# Side-chain substitutions in a minibinder against a Streptomyces carrier domain

The starting design is a 93-residue helical minibinder that rests its first two helices against a carrier domain-containing protein from Streptomyces. All structures and outcomes here are computed, and none has been measured in an experiment.

Target sequence: MFNGAANEAFSDVDGISRVIGAEMGDILSRVPLTPDEDFAASGGDSLRAVDLINRLVDRWHPVEGDAAERLRAALVTAVFDQATPGHLAAVVVAESRPPAT

Starting design: SKMLRAILKVLKDIVTELEAGPPPQRARNIHAFLLSLSQKLKAYYRDTAGDQAKVDVLADVIDSLKELKADGKTDDAAGLKKAAEAMIGVLEN

Here is the predicted structure of the unmutated complex.
């Protein structure tokens, strides 16, 4: 059984999805979004989307640098594809892995 | 401000995305975002800063984005990039 080598510092996609849903809920002044609820369809306008992206970057890469910039760029792309807690959680997990060498 | 710096970073990432040639639905979502954001920035510079030059640039951006929509071209990456670059210019000056 493989262990440790393929894992990231983040716990799991489901846990991260719940955190993102709660952040979205806070911005929208409502209960947390479920993994499949779209932020834009739930009232997430442009400024709220920027606020969300900034909060998520600050949470997982609070120090400015390449990792923070990569996460922000990936979150921007993801928001314009599908701004759901589940989708954004997958992006956070993917961007927390070290780049392959 | 922190919010304006965050907006600037997002706009620069959007320009990079548009240069890469996004799928049409992503481009249409970017159009909606840019239209909403330009309207909010115009209101901000009108109401808090009183900077008419920036208001006028943002009014032109809004008009160009509405024209893209009227023409059925909300996935036109070149037109969207031009709008985003104008908004970046407002924030950097």
């Amino acid at each position: 059984m493989f262990n440790g080598a393929a894992n990231e510092a983040f716990s799991d996609v489901d846990g991260i999805s719940r955190v993102i849903g709660a952040e979205m809920g806070d911005i929208l002044s409502r209960v947390p979004l479920t993994p499949d609820e779209d932020f834009a369809a739930s009232g997430g306008d442009s400024l709220r989307a920027v606020d969300l992206i900034n909060r998520l970057v600050d949470r997982w890469h609070p120090v400015e640098g390449d990792a923070a910039e990569r996460l922000r760029a990936a979150l921007v792309t993801a928001v314009f594809d599908q701004a759901t807690p589940g989708h954004l959680a997958a992006v956070v997990v993917a961007e927390s892995r070290p780049p392959a060498t | 401000s922190k919010m304006l710096r965050a907006i600037l970073k997002v706009l620069k990432d959007i320009v990079t995305e548009l240069e890469a040639g996004p799928p049409p639905q992503r481009a249409r979502n970017i159009h909606a975002f840019l239209l909403s954001l330009s309207q909010k920035l115009k209101a901000y510079y009108r109401d808090t800063a009183g900077d008419q030059a920036k208001v006028d640039v943002l009014a032109d951006v809004i008009d160009s984005l509405k024209e893209l929509k009227a023409d059925g071209k909300t996935d036109d990456a070149a037109g969207l990039k031009k709008a985003a670059e104008a908004m970046i210019g407002v924030l950097e000056n």

Binder residues Ile7, Val10, Ile14, Ile30 and Phe33 cover a nonpolar surface formed by target Leu47, Val50, Val76 and Phe80, with hydrogen bonds and salt bridges around it. Each candidate derives from the template, the best design so far, and is compared with it. The starting design is the initial template.

## 1. Leu37→Val

Leu37, in binder helix 2, touches target Ser46 and forms a backbone hydrogen bond with it. With valine here, the candidate underperforms heavily in silico. No reliable binding pose emerges, perhaps because valine is shorter and less suited to a helix.

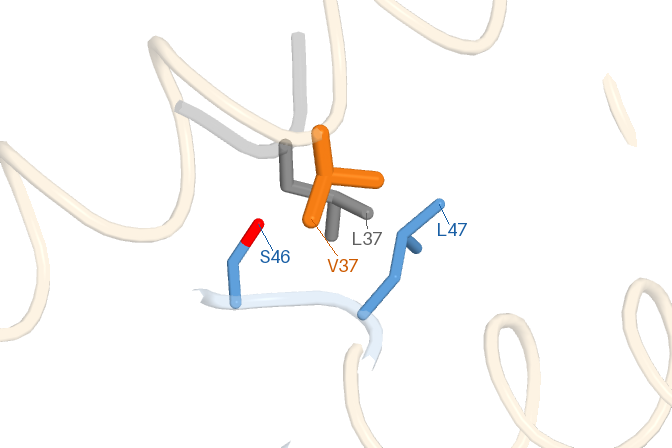
Leu37→Val beside target Ser46 and Leu47, with the old side chain in gray, the new one in orange and target residues in blue. Throughout, dashed lines are the polar contacts of just the one model drawn; the discussion ignores those that don't recur across predictions.

## 2. Val10→Ala and Phe33→Gln

Binder Val10 contacts target Val50 and Val76, while binder Phe33 lies against target Ser46, Val50 and Phe80. The paired substitutions are predicted to impair binding severely. The resulting pose is uncertain, and although both remove nonpolar surface, their effects cannot be separated.

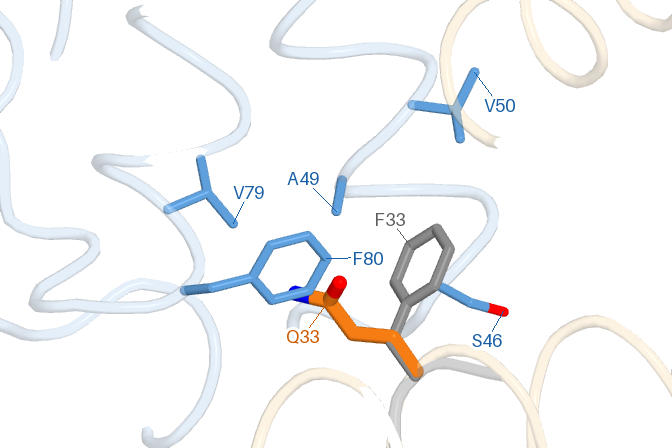
Phe33→Gln laid onto the template's pose, near target Ser46, Val50 and Phe80.

## 3. Ile7→Gln and Leu37→Val

This candidate replaces binder Ile7, which meets target Leu47 and Val50, and repeats Leu37→Val beside target Ser46. The predicted effect is strongly negative, with no dependable placement of the binder. Because Leu37→Val is damaging alone, the cost of the glutamine is unknown.

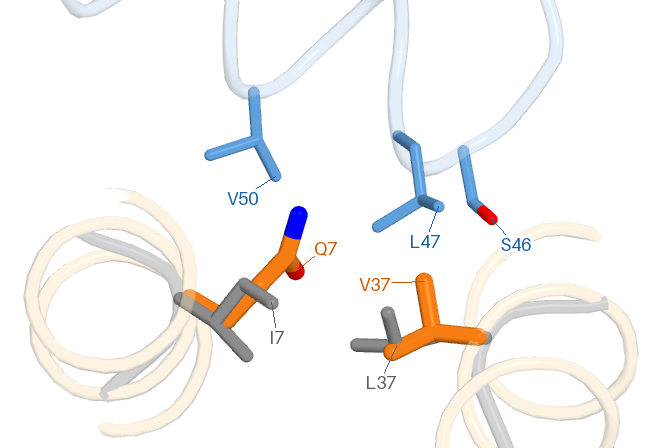
Ile7→Gln and Leu37→Val laid onto the template's pose, near target Ser46, Leu47 and Val50.

## 4. Phe33→Asn

Here only binder Phe33 changes, exchanging its ring against target Ser46, Val50 and Phe80 for an amide. Binding is predicted to weaken greatly. The complex is poorly defined, but a small polar group probably cannot cover this largely nonpolar patch.

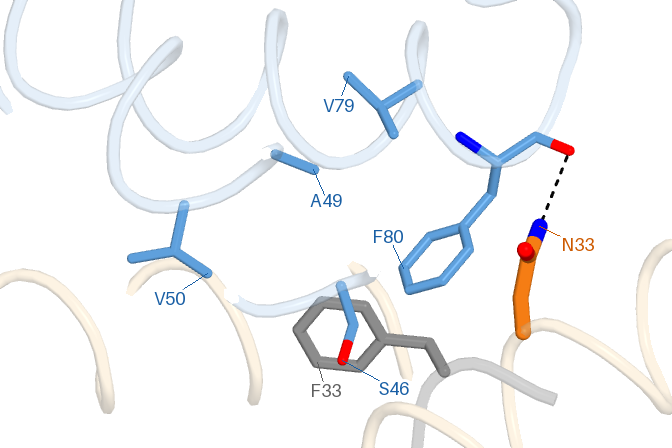
Phe33→Asn among target Ser46, Val50 and Phe80.

## 5. Arg26→Tyr

Arg26, in binder helix 2, leans on target Phe80 and forms a salt bridge with target Asp81. The tyrosine candidate underperforms by a wide margin in silico. Its contacts are unresolved, though the loss of the charge pair is a plausible cause.

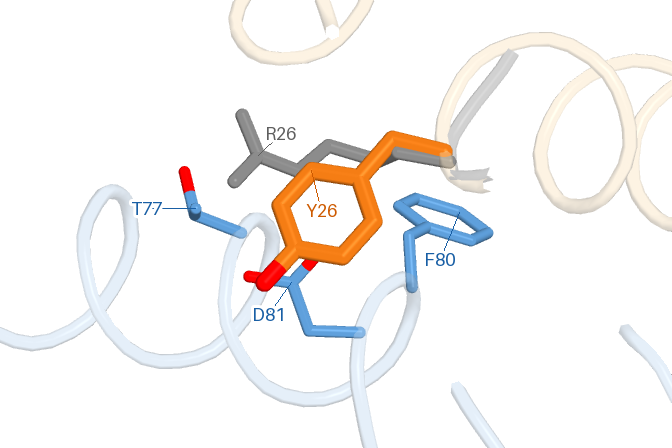
Arg26→Tyr laid onto the template's pose, near target Thr77, Phe80 and Asp81.

## 6. Ile14→Thr

Ile14, in binder helix 1, rests against target Phe80. Threonine is predicted to impair binding sharply and yields no trustworthy pose. Its hydroxyl may be costly to bury beside the aromatic ring.

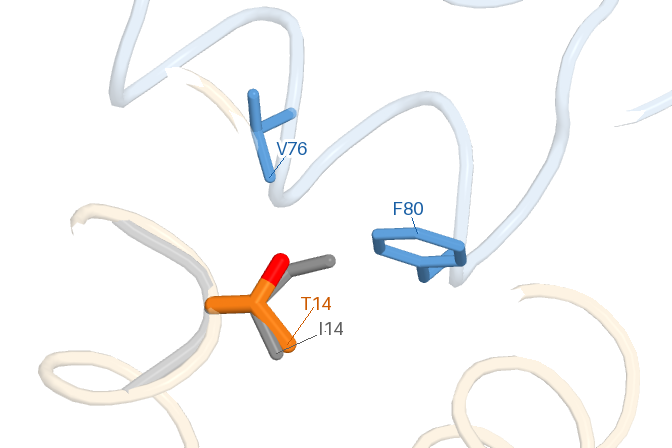
Ile14→Thr laid onto the template's pose, near target Val76 and Phe80.

## 7. Lys40→Leu

Binder Lys40 lies along target Asp45 and Leu47, forming a salt bridge with the aspartate. For leucine, the predicted effect is large and negative. The binder cannot be placed reliably, which suggests that nonpolar bulk does not replace the charge pair.

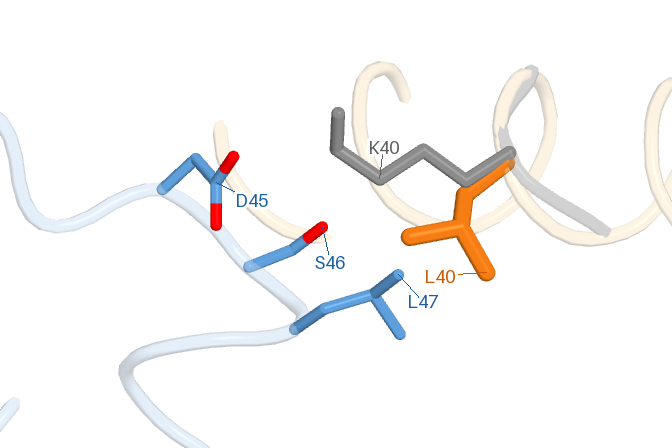
Lys40→Leu laid onto the template's pose, near target Asp45 and Leu47.

## 8. Phe33→Leu

Leucine offers a nonpolar alternative to binder Phe33 against target Ser46, Val50 and Phe80. This candidate underperforms markedly in silico, and its pose is unclear. Hydrophobicity alone appears insufficient, so the ring's size and flat shape probably matter.

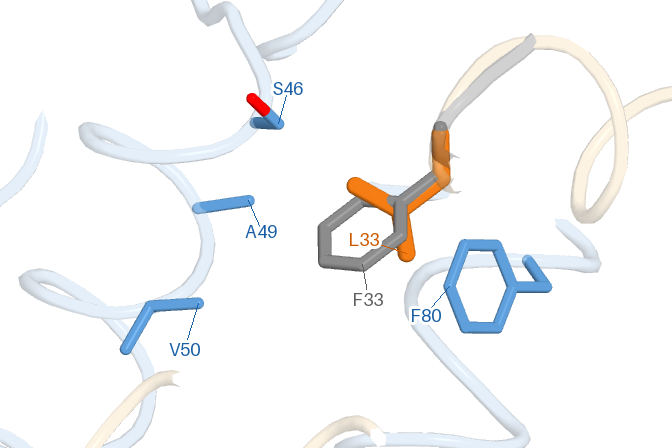
Phe33→Leu laid onto the template's pose, near target Ser46, Val50 and Phe80.

## 9. Ser36→Arg

Binder Ser36 forms a hydrogen bond with target Ser46. Arginine is predicted to weaken binding substantially. No clear arrangement results, possibly because the long side chain fits poorly where serine makes a short-range bond.

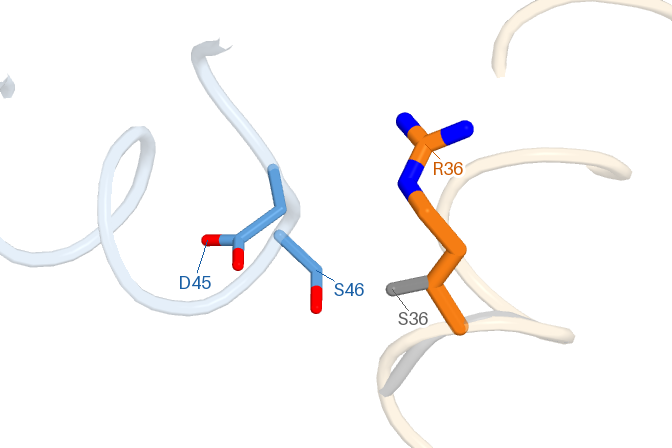
Ser36→Arg laid onto the template's pose, near target Asp45 and Ser46.

## 10. Arg26→Leu and Phe33→Met

Binder Arg26 and Phe33 both touch target Phe80, and the arginine also pairs with target Asp81. Together, the substitutions have a strongly negative predicted effect and leave the interface undefined. Losing the charge, the ring or both could be responsible.

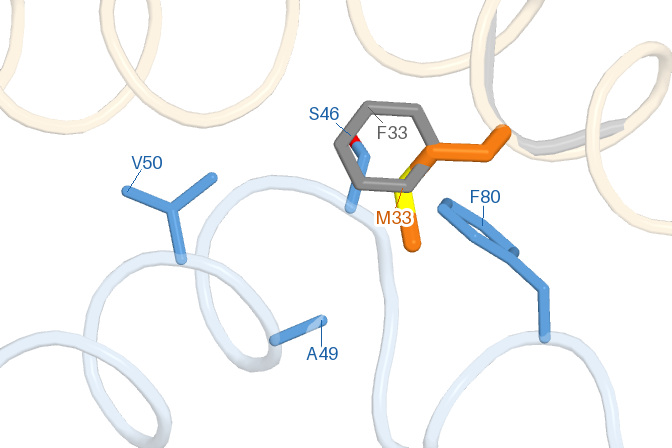
Phe33→Met laid onto the template's pose, near target Ser46, Val50 and Phe80.

## 11. Lys9→Leu

Lys9, in binder helix 1, forms a salt bridge with target Glu64 but also lies against the positively charged target Arg72. The leucine candidate far outperforms the starting design in silico and becomes the template. Leu9 keeps the contact with Arg72, and relief from charge repulsion probably outweighs the lost salt bridge.

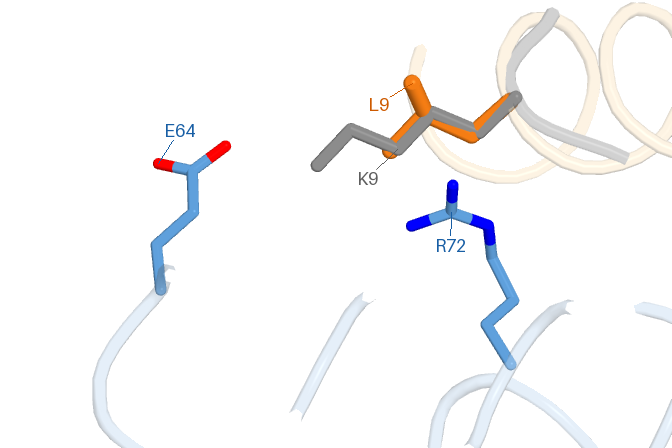
Lys9→Leu beside target Glu64 and Arg72.

## 12. Ile14→Val and Thr48→Val

Binder Ile14 touches target Phe80, whereas Thr48, in binder helix 2, has no consistent contact with the target. The pair is predicted to improve binding, and both substitutions enter the template. Val14 still meets Phe80, and Val48 remains outside the interface, so the contacts neither explain the gain nor assign it. Valine resembles threonine in shape, which suggests that polarity was the problem with Ile14→Thr.

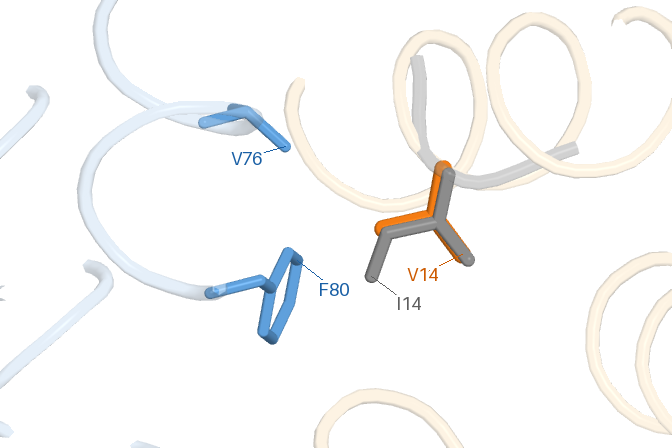
Ile14→Val beside target Val76 and Phe80.

## 13. Met3→Leu and Lys40→Arg

Binder Met3 rests on target Asp51, and binder Lys40 contacts target Asp45 and Leu47. These conservative substitutions are predicted to impair binding greatly. Leu3 only grazes target Val50, while Arg40 keeps the salt bridge and the Leu47 contact but no longer packs against Asp45. A looser fit at either site could account for the loss.

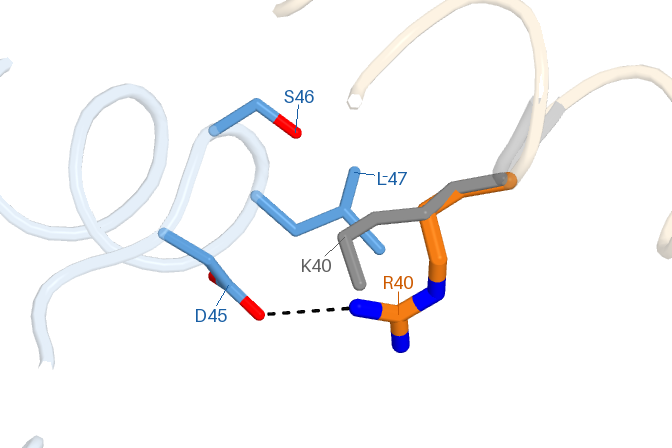
Lys40→Arg beside target Asp45, Ser46 and Leu47.

## 14. Ser36→Asp

Aspartate replaces binder Ser36, a hydrogen-bond partner of target Ser46. The substitution is predicted to strengthen binding and joins the template. Asp36 sits against Ser46 and hydrogen-bonds to both its side chain and its backbone. Ser46 lies at the start of a target helix, where exposed backbone NH groups commonly suit a carboxylate, and this may outweigh repulsion from nearby target Asp45.

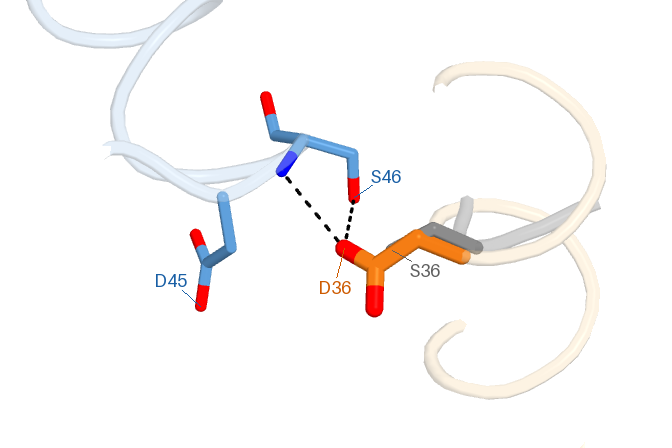
Ser36→Asp beside target Asp45 and Ser46.

## 15. Val14→Arg

Binder Val14 lies against target Phe80. With arginine in its place, the candidate underperforms severely in silico. Arg14 instead touches and hydrogen-bonds to target Thr77, while binder Val10 loses target Ile53 and binder Asp13 loses contacts with target Ala73 and Val76. The long, charged side chain appears to disturb the seating of helix 1.

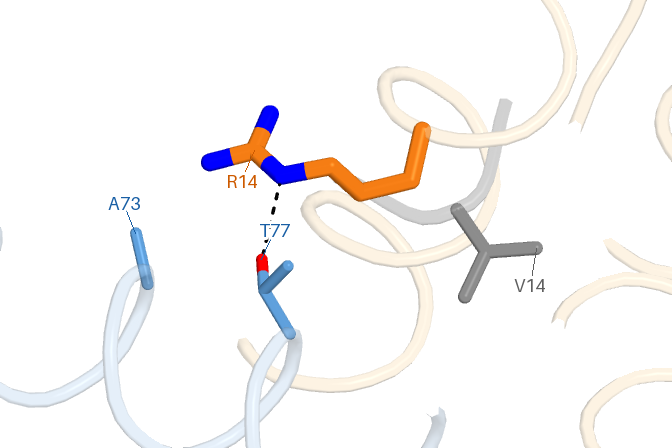
Val14→Arg near target Ala73 and Thr77, with the template laid onto the new pose.

## 16. Phe33→Leu

This substitution recurs on the updated template, where binder Phe33 still spans target Ser46, Val50 and Phe80. The predicted effect is again strongly negative. Leu33 reaches Ser46 and Phe80 but not Val50, and binder Val10, Asp13 and Arg26 also lose contacts. The ring therefore seems necessary to bridge the whole patch.

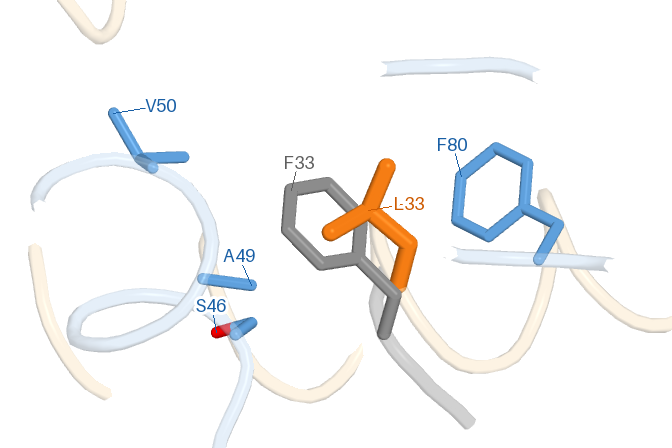
Phe33→Leu among target Ser46, Val50 and Phe80.

## 17. Leu9→Asn and Glu17→Leu

Binder Leu9 touches target Arg72, and binder Glu17 hydrogen-bonds to target Thr77. Predicted binding is essentially unchanged, so the template stays. Asn9 keeps the Arg72 contact, and Leu17 rests on target Thr77 and Phe80. Binder Arg26 loses its contact with both, and binder Val10 loses target Ile53, so gains and losses may cancel. The result also fits the idea that position 9 benefits mainly from shedding its positive charge.

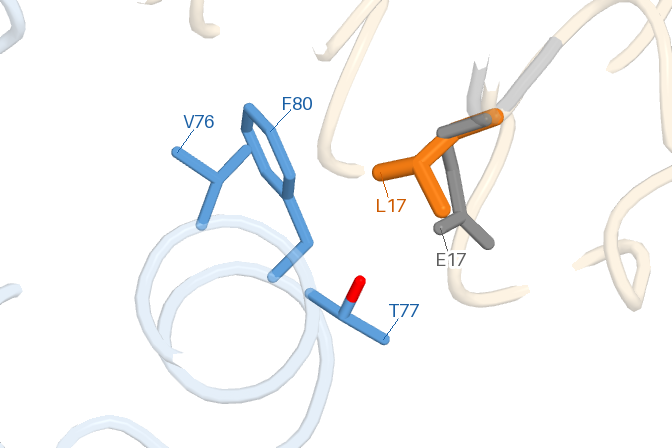
Glu17→Leu beside target Val76, Thr77 and Phe80.

## 18. Asn29→Arg and Lys69→Gln

Binder Asn29 touches target Phe80 and hydrogen-bonds to its backbone, while Lys69, in binder helix 3, makes no lasting target contact. The candidate roughly matches the template in silico and is not adopted. Arg29 adds a hydrogen bond to the backbone of target Asp81, perhaps offset by binder Arg26 no longer packing against that residue. Gln69 remains outside the interface.

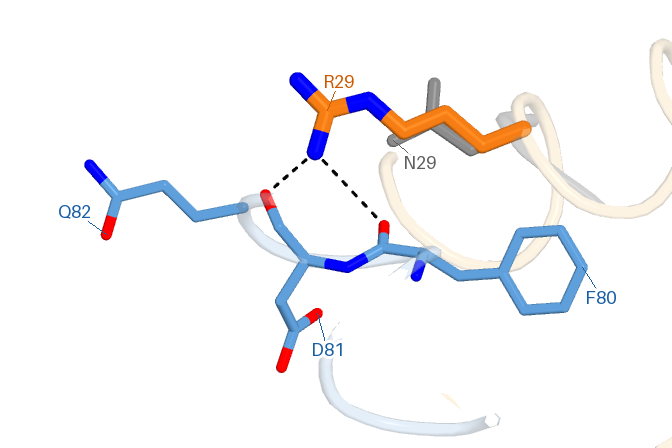
Asn29→Arg beside target Phe80, Asp81 and Gln82.

## The best design and what the predictions favor

The best design carries Lys9→Leu, Ile14→Val, Ser36→Asp and Thr48→Val. It far outperforms the starting design in silico, and its interface is modelled with confidence.

Final design: SKMLRAILLVLKDVVTELEAGPPPQRARNIHAFLLDLSQKLKAYYRDVAGDQAKVDVLADVIDSLKELKADGKTDDAAGLKKAAEAMIGVLEN

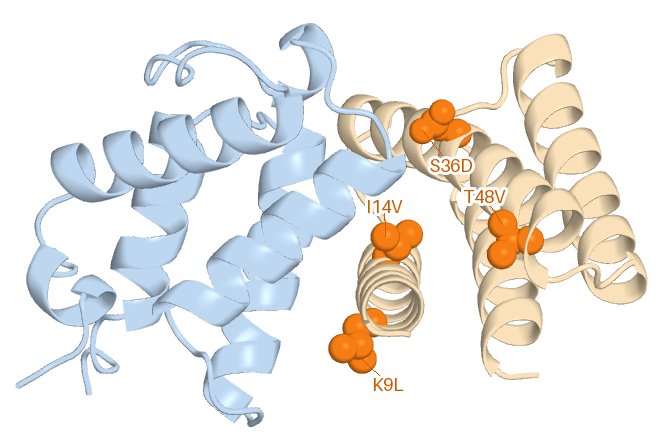
The final complex, with the target in pale blue, the binder in pale orange and the substituted side chains as orange spheres.

The predictions favor a nonpolar centre over target Val50, Val76 and Phe80. Binder Phe33 anchors it, supported by Ile7, Val10, Ile30 and a compact hydrophobic residue at position 14, with Leu37 alongside at target Ser46.

At the edges, they favor binder Arg26 opposite target Asp81, binder Lys40 opposite target Asp45, an uncharged residue at binder position 9 beside target Arg72, and aspartate at binder position 36 to accept hydrogen bonds from target Ser46. Binder positions 17 and 29 appear more tolerant, although each was changed only as part of a pair.

On the binder, the predictions argue against smaller or polar residues at 33, polar or charged residues at 14, arginine at 36, valine at 37, and removal of the positive charges at 26 and 40.